User: The target is a histidine kinase from Hyphomicrobiales, possibly a single domain of it: MVAGVSFEAPDLARKVEAMSEAEIDTLPFGVIRLDQNFIIQFYSATESRLSGYGRPIGENFFEISESPQKRALETKICAGLEEGKVDLDIGWRGGKGANLREVRIRVQSAKDGGVWMFFERDEPR

The starting nanobody is: QVQLQESGGGLVQAGGSLRLSCAASGTLSSINYVGWYRQAPGKQREWVAGIQKSGKASYADFVKGRFTISRDNAKNTVFLQMNSLKPEDTAVYYCNRPGGPLGGPDNPWGKGTQVTVSS

A model of the two together, with the target as the first chain:
């Protein structure tokens, strides 16, 4: 049983900030840390496995994405950062045709600036 | 719809080199990211290297400068040059266009290309 952290926790960012990177890597959902310029600072093992991007530390999260909707998400996060708080919980449809995936994405302000992103996918049995 | 096909595997002695090819059926220059992955028997598939549309490359820590990923858009091919091969590099190698965190084209895995490094 992974650390007891639920994707549904209202304060996911606070919970992962209290965990080591090794502990975060055990979570069944994806975790990414972005600084205020959206440069990837942390990329969990679960997200690495499920997204296929390895651990692209130092890359700009939005520049490497092929999602046509990425700029809408970027705009929402920027607005939240300007207001001093980001707390998003959105349904996301990525890919097309047979590769279409539904992902639940949560984004919350990090204590030291930027955001934490959390990704819950429907996994095949 | 762009499909990717691996080739270039084989048997090589430790310390040797191989160059893997990932041929695209369409326009490679429109693809933001291509990754190389490998899977040894009984182990999970693991990321080896990736290359962005810009040519910027990234590598897993175990590569330690031994592998070089490159792309040639005119030939619609991504290459993985593997030098100083070790027996622990023995695996089936795959290239793929991954979906990423926000989704995107998430192609099925191909059959891969076997790399076997003898001691």
């Amino acid at each position: 049983m992974v650390a007891g952290v639920s994707f549904e926790a209202p304060d996911l960012a606070r919970k992962v900030e209290a965990m080591s990177e090794a502990e975060i890597d055990t979570l069944p959902f994806g975790v990414i840390r972005l600084d205020q310029n959206f440069i990837i600072q942390f990329y969990s093992a679960t997200e690495s496995r499920l997204s296929g991007y390895g651990r692209p530390i130092g890359e700009n999260f939005f520049e490497i994405s092929e999602s046509p909707q990425k700029r809408a998400l970027e705009t929402k996060i920027c607005a939240g950062l300007e207001e001093g708080k980001v707390d998003l919980d959105i349904g996301w449809r990525g890919g097309k045709g047979a590769n279409l995936r539904e992902v639940r994405i949560r984004v919350q302000s990090a204590k030291d600036g930027g955001v934490w992103m959390f990704f819950e996918r429907d996994e095949p049995r | 719809q762009v499909q990717l096909q691996e080739s270039g595997g084989g048997l090589v002695q430790a310390g040797g080199s191989l160059r893997l090819s990932c041929a695209a059926s369409g326009t490679l220059s429109s693809i933001n990211y291509v990754g190389w992955y490998r899977q040894a028997p009984g182990k999970q598939r693991e990321w080896v290297a990736g290359i962005q549309k810009s040519g910027k490359a990234s590598y897993a820590d175990f590569v330690k400068g031994r592998f070089t990923i490159s792309r040639d858009n005119a030939k619609n091919t991504v290459f993985l040059q593997m030098n100083s091969l070790k027996p622990e590099d023995t695996a089936v190698y795959y290239c793929n266009r991954p979906g990423g965190p926000l989704g995107g084209p998430d192609n099925p895995w191909g059959k891969g290309t076997q790399v076997t490094v003898s001691s």

Where do they meet?

Expert: Numbering each chain sequentially, the nanobody's CDR3 rests against a largely hydrophobic target patch that includes Tyr53, Phe61, Trp92 and Phe119. CDR1 and CDR2 meet the target's stretch from Glu59 to Glu66, and framework residues touch its Gly52 and Gly54. Every structure here, and every gain, loss or tie, is estimated by computation rather than measured.

User: The first candidate combines L102I, D106A and N107W in CDR3. Leu102 lies against the target's Phe61, Ser67, Lys70, Leu73 and Trp92, Asp106 grazes its Asn99, and Asn107 has no lasting contact. What happens?

Expert: It is predicted to bind worse than the start. Ile102 loses the target's Leu73 and a backbone hydrogen bond to its Trp92, while Ala106 and Trp107 make no stable contact. Isoleucine's earlier branching may fit poorly, though the three mutations can't be separated.

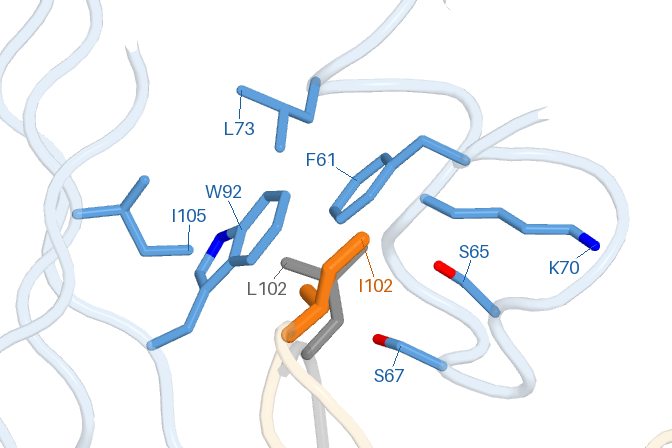
L102I near the target's Phe61, Leu73 and Trp92, with the old side chain gray, the new one orange and target residues blue. In every panel, a dashed line is a polar contact in that particular model; the text follows the consensus of the predictions, so the two can differ.

User: What about G100D? Gly100 forms a backbone-to-backbone hydrogen bond with the target's Ser51.

Expert: That is expected to hurt badly, and no reliable complex emerges. The loop may have little room for a side chain here, or need a bend that glycine makes easily.

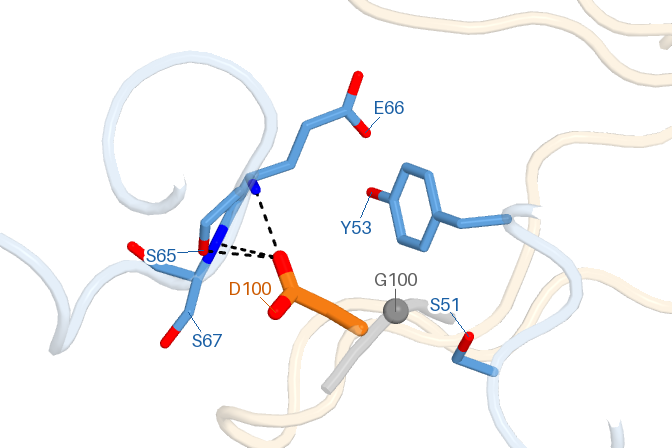
G100D beside the target's Ser51 and Tyr53.

User: Next door, Pro101 nestles among the target's Ile32, Tyr43, Ser51, Tyr53, Phe61 and Phe119. How does P101K fare?

Expert: It is a far poorer predicted binder, with no trustworthy placement. Lysine probably suits this aromatic pocket less than a compact, nonpolar ring that also stiffens the loop.

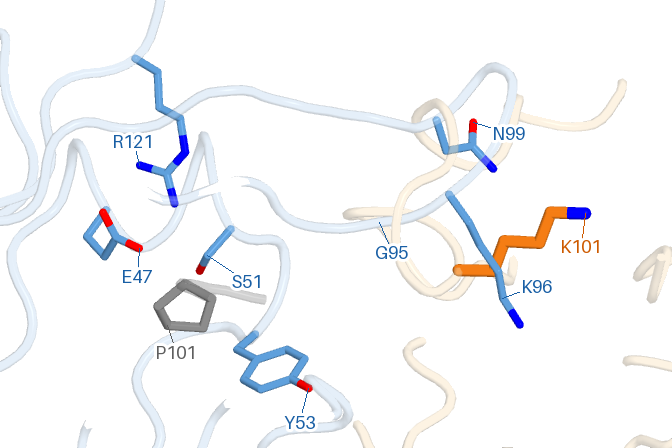
P101K overlaid on the earlier pose, near the target's Glu47, Tyr53 and Arg121.

User: And P101A with L102D, changing both residues in the hydrophobic patch?

Expert: The pair is computed to be strongly unfavorable, and its position is uncertain. Alanine offers less surface and aspartate brings charge to a greasy spot, so either could be responsible.

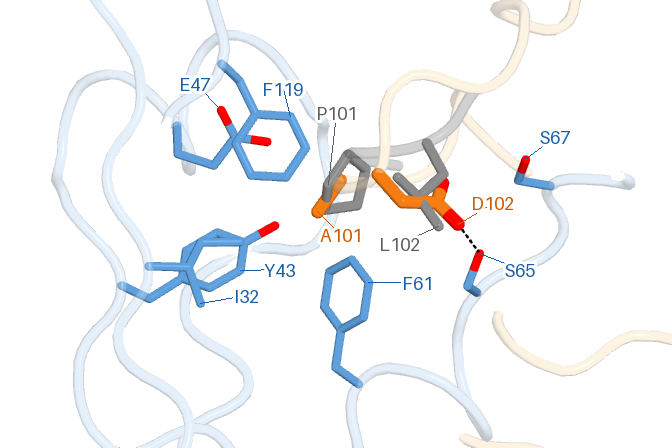
P101A and L102D with the target's Tyr43, Phe61 and Phe119.

User: How about G99A with G100K? Gly99 only brushes the target's Ser51, Gly100's hydrogen-bond partner.

Expert: This is expected to be a much weaker binder, without a credible docking. That fits a need for glycine at 100, although Ala99 may contribute.

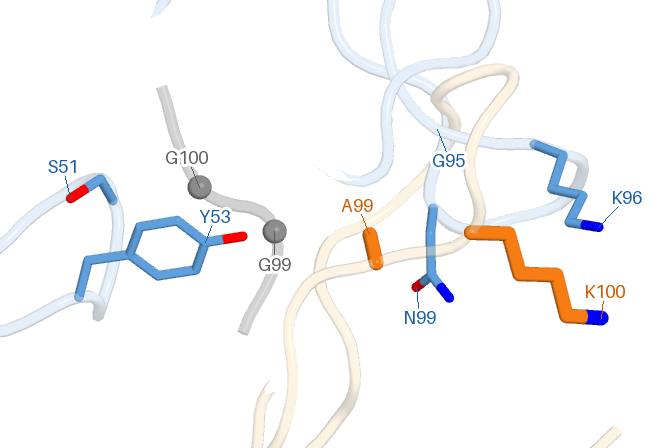
G99A and G100K overlaid on the earlier pose, near the target's Ser51 and Tyr53.

User: L102M with P105L changes the leucine beside the target's Trp92 and a proline that skims its Glu66. What follows?

Expert: The candidate is predicted to bind worse. Met102 keeps leucine's packing partners, and Leu105 reaches the target's Ser51 and Gly52. But the backbone bonds from binder positions 100 and 102 disappear, as does Asn32's bond to target Ser65. The loop seems to shift, and its new contacts apparently don't compensate.

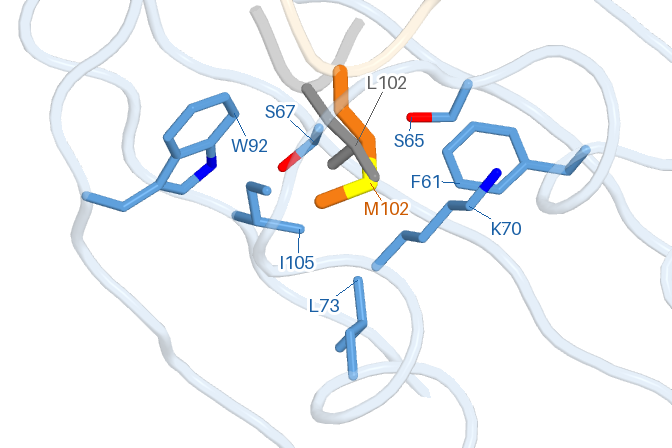
L102M among the target's Phe61, Leu73 and Trp92.

User: What if P101Y and L102T replace the residues flanking the target's Phe61?

Expert: They are expected to hurt severely, leaving no dependable binding mode. Tyrosine may overfill proline's pocket, and threonine may cover too little of leucine's.

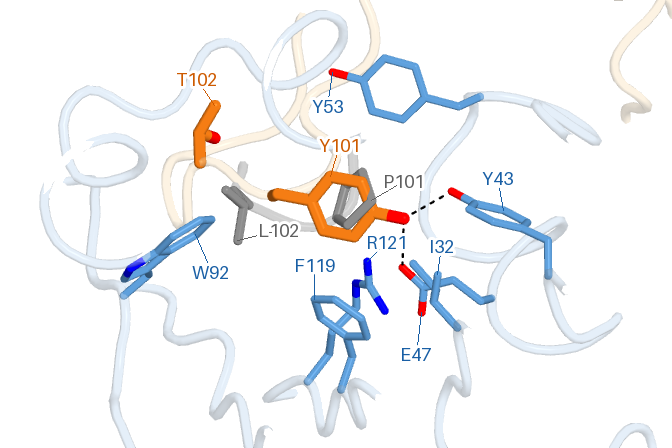
P101Y and L102T near the target's Tyr43, Tyr53 and Trp92.

User: And P98Q with L102Y? Pro98 rests on the target's Gly52 and Tyr53, and Leu102 on its Phe61 and Trp92.

Expert: The result is a much poorer predicted binder that can't be placed with confidence. Lost rigidity at 98 and excess bulk at 102 are both plausible causes.

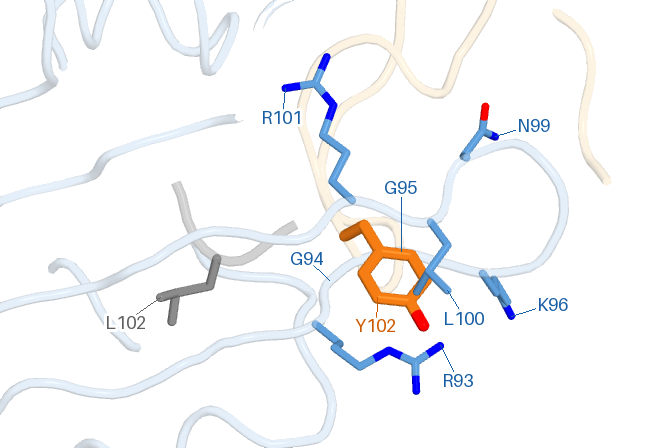
L102Y overlaid on the earlier pose, near the target's Gly94, Gly95 and Lys96.

User: Another candidate joins Y33V to G100W and L102Y in the CDR3 tip. Tyr33, in CDR1, leans on the target's Tyr53 and hydrogen-bonds to its backbone and to Glu66. How does it do?

Expert: It is predicted to bind far worse, with no convincing arrangement. Valine lacks tyrosine's ring and hydroxyl, and two large aromatics may crowd the tip. No single mutation can be blamed.

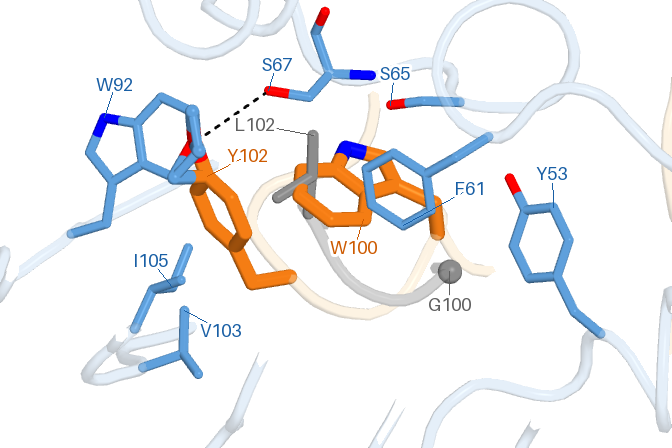
G100W and L102Y with the target's Tyr53, Phe61 and Trp92.

User: What of P101S, L102Q and G103N? The first two sites sit in the hydrophobic patch, while Gly103 lightly touches the target's Glu66, Ser67, Gly94 and Gly95.

Expert: Together they are computed to be very unfavorable, and the complex is unresolved. A polar tip probably has little to offer that nonpolar surface. The start remains the running best.

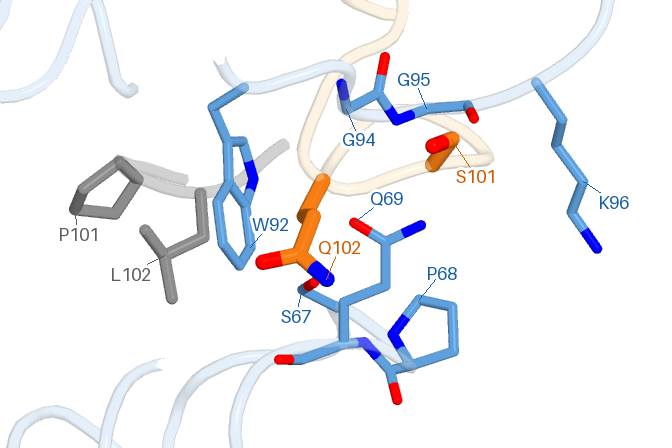
P101S and L102Q overlaid on the earlier pose, near the target's Ser67 and Trp92.

User: What does D106S do? Asp106 scarcely meets the target's Asn99.

Expert: It is expected to help, and becomes the running best. Ser106 has no persistent target contact, and the binder's Asn32 loses its bond to target Ser65, so contacts don't explain the gain.

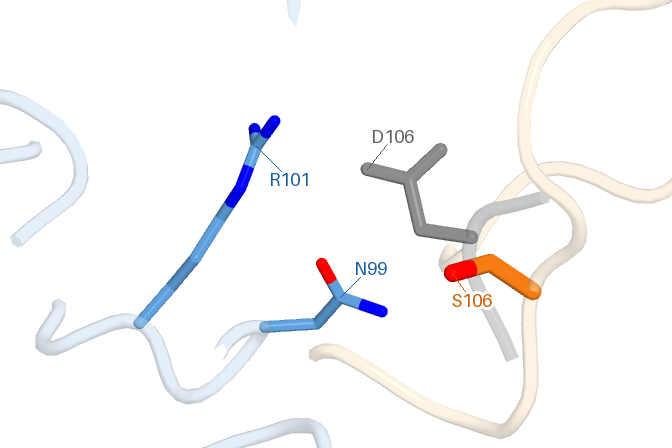
D106S near the target's Asn99 and Arg101.

User: On that background, consider Q52S and S58N in CDR2, plus G104N. Gln52 touches the target's Ile64, Ser58 has no regular partner, and Gly104 grazes the target's Glu66 and Ser67.

Expert: This is a better predicted binder, and all three carry forward. Ser52 and the binder's unchanged Ser54 hydrogen-bond to target Glu59, while Asn58 meets target Arg55 and Asn104 meets target Gly95. Short hydroxyl side chains may suit that carboxylate, but the credit belongs to the set.

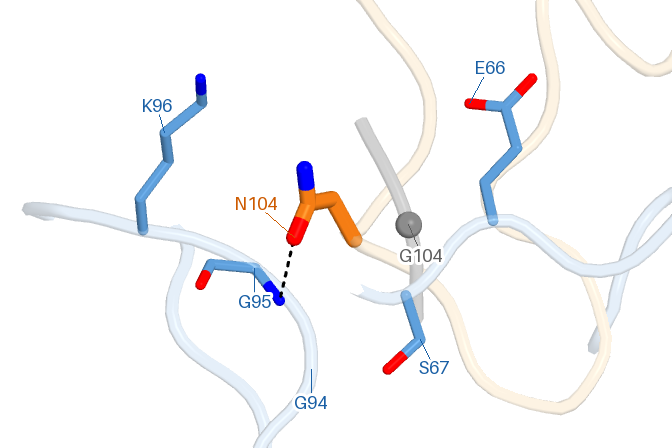
G104N near the target's Glu66, Ser67 and Gly95.

User: In CDR1, Asn32 now bonds to the backbone of the target's Glu63 and Ser65 and lies against its Ile64 and Glu66. What about N32Q?

Expert: Predicted binding is about unchanged, so the running best stands. Gln32 keeps the packing and a backbone bond to Glu66 but drops the bonds to Glu63 and Ser65, suggesting those two matter little.

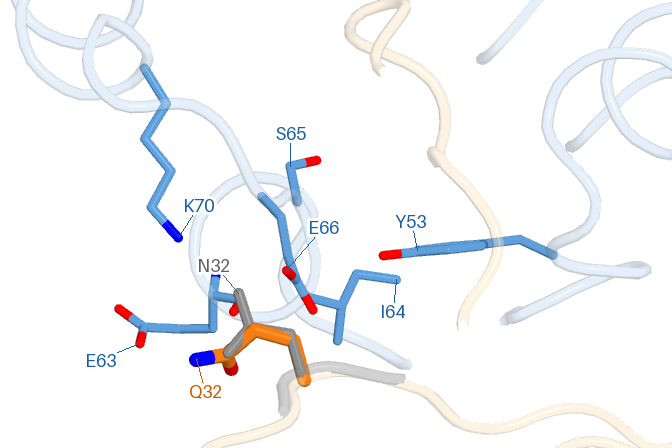
N32Q alongside the target's Glu63 through Glu66.

User: And N32Y at the same spot, together with K56R? Lys56, in CDR2, rests against the target's Glu59.

Expert: That is expected to be a stronger binder, and both mutations join the running best. Tyr32 spreads along the target's Glu63 through Glu66, and Arg56 touches its Gly58 and forms a salt bridge with Glu59. The binder's Asn104 also gains a bond to Glu66's backbone. Broader packing and charge pairing could each contribute.

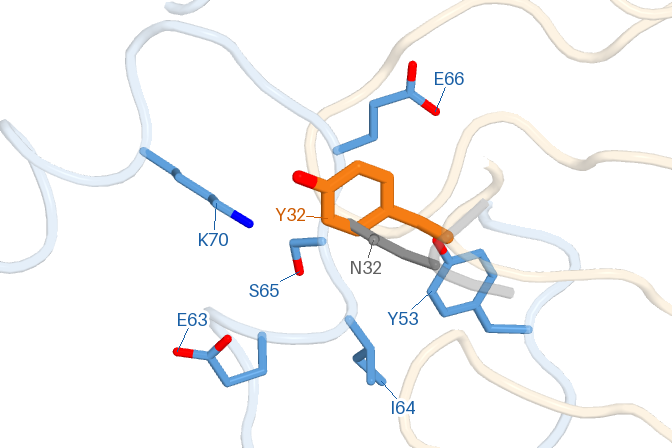
N32Y alongside the target's Glu63 through Glu66.

User: How does P98E fare, replacing the proline on the target's Gly52 and Tyr53?

Expert: It is computed to be highly unfavorable, with no reliable fit. Since the Gln98 candidate also falls sharply, proline's packing or its restraint on CDR3 probably matters.

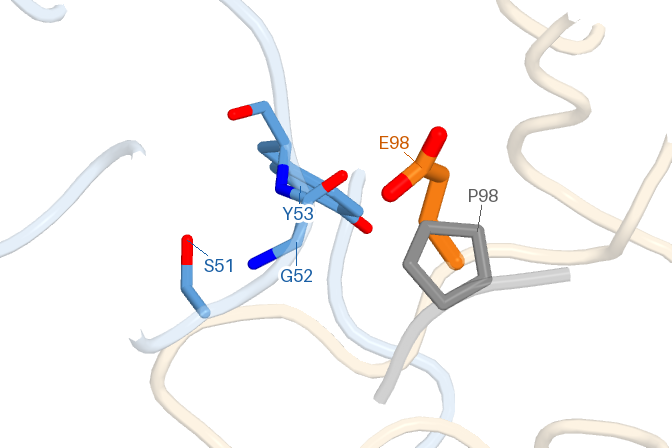
P98E beside the target's Ser51, Gly52 and Tyr53.

User: Gly100's backbone now bonds to the target's Arg121 as well as Ser51. What happens with G100R?

Expert: Arginine is predicted to bind much worse, and the docking is uncertain. Acidic, basic and aromatic replacements all appear in far poorer candidates, pointing to space or backbone shape more than charge.

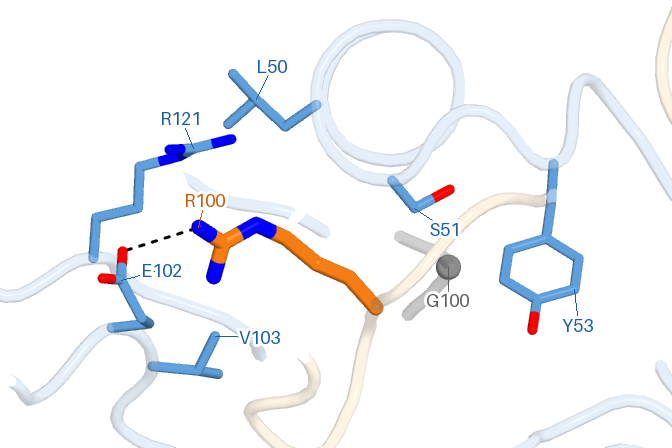
G100R near the target's Ser51, Tyr53 and Arg121.

User: And N107D, where Asn107 makes no sustained target contact?

Expert: It is expected to be roughly neutral and isn't kept. Asp107 likewise stays off the target, which probably explains the indifference.

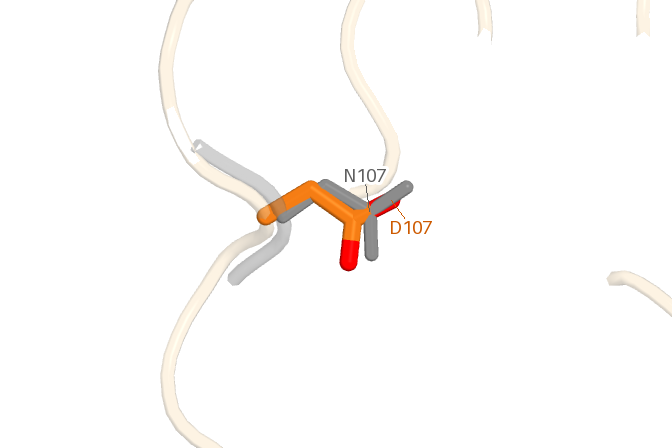
N107D, with no target residue close enough to draw.

User: Which design comes out best, and what does this target want?

Expert: The best carries N32Y, Q52S, K56R, S58N, G104N and D106S. It is predicted to bind far better than the start, with a confidently modelled interface. Its sequence is: QVQLQESGGGLVQAGGSLRLSCAASGTLSSIYYVGWYRQAPGKQREWVAGISKSGRANYADFVKGRFTISRDNAKNTVFLQMNSLKPEDTAVYYCNRPGGPLGNPSNPWGKGTQVTVSS

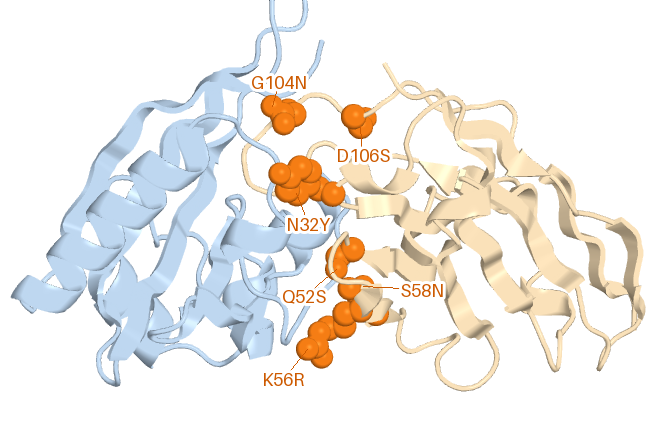
The final complex, target pale blue and binder pale orange, with side chains that differ from the start as orange spheres.

The predictions favor keeping the CDR3 core: Pro98 on the target's Gly52 and Tyr53, Gly100 bonded to its Ser51, Pro101 among its Tyr53, Phe61 and Phe119, and Leu102 against its Phe61 and Trp92. The binder's Tyr33 and its Arg97 salt bridge to target Glu66 also persist, though neither is tested alone.

Around that core, they favor serines at binder positions 52 and 54 and arginine at 56, all facing target Glu59, plus tyrosine at 32 along the target's Glu63 through Glu66. Asparagines at 58 and 104 come with a favorable set, and serine at 106 is the only isolated predicted gain. They disfavor replacing Gly100, adding charge or bulk to the loop tip, and even conservative swaps of Leu102, although that residue only changes alongside others.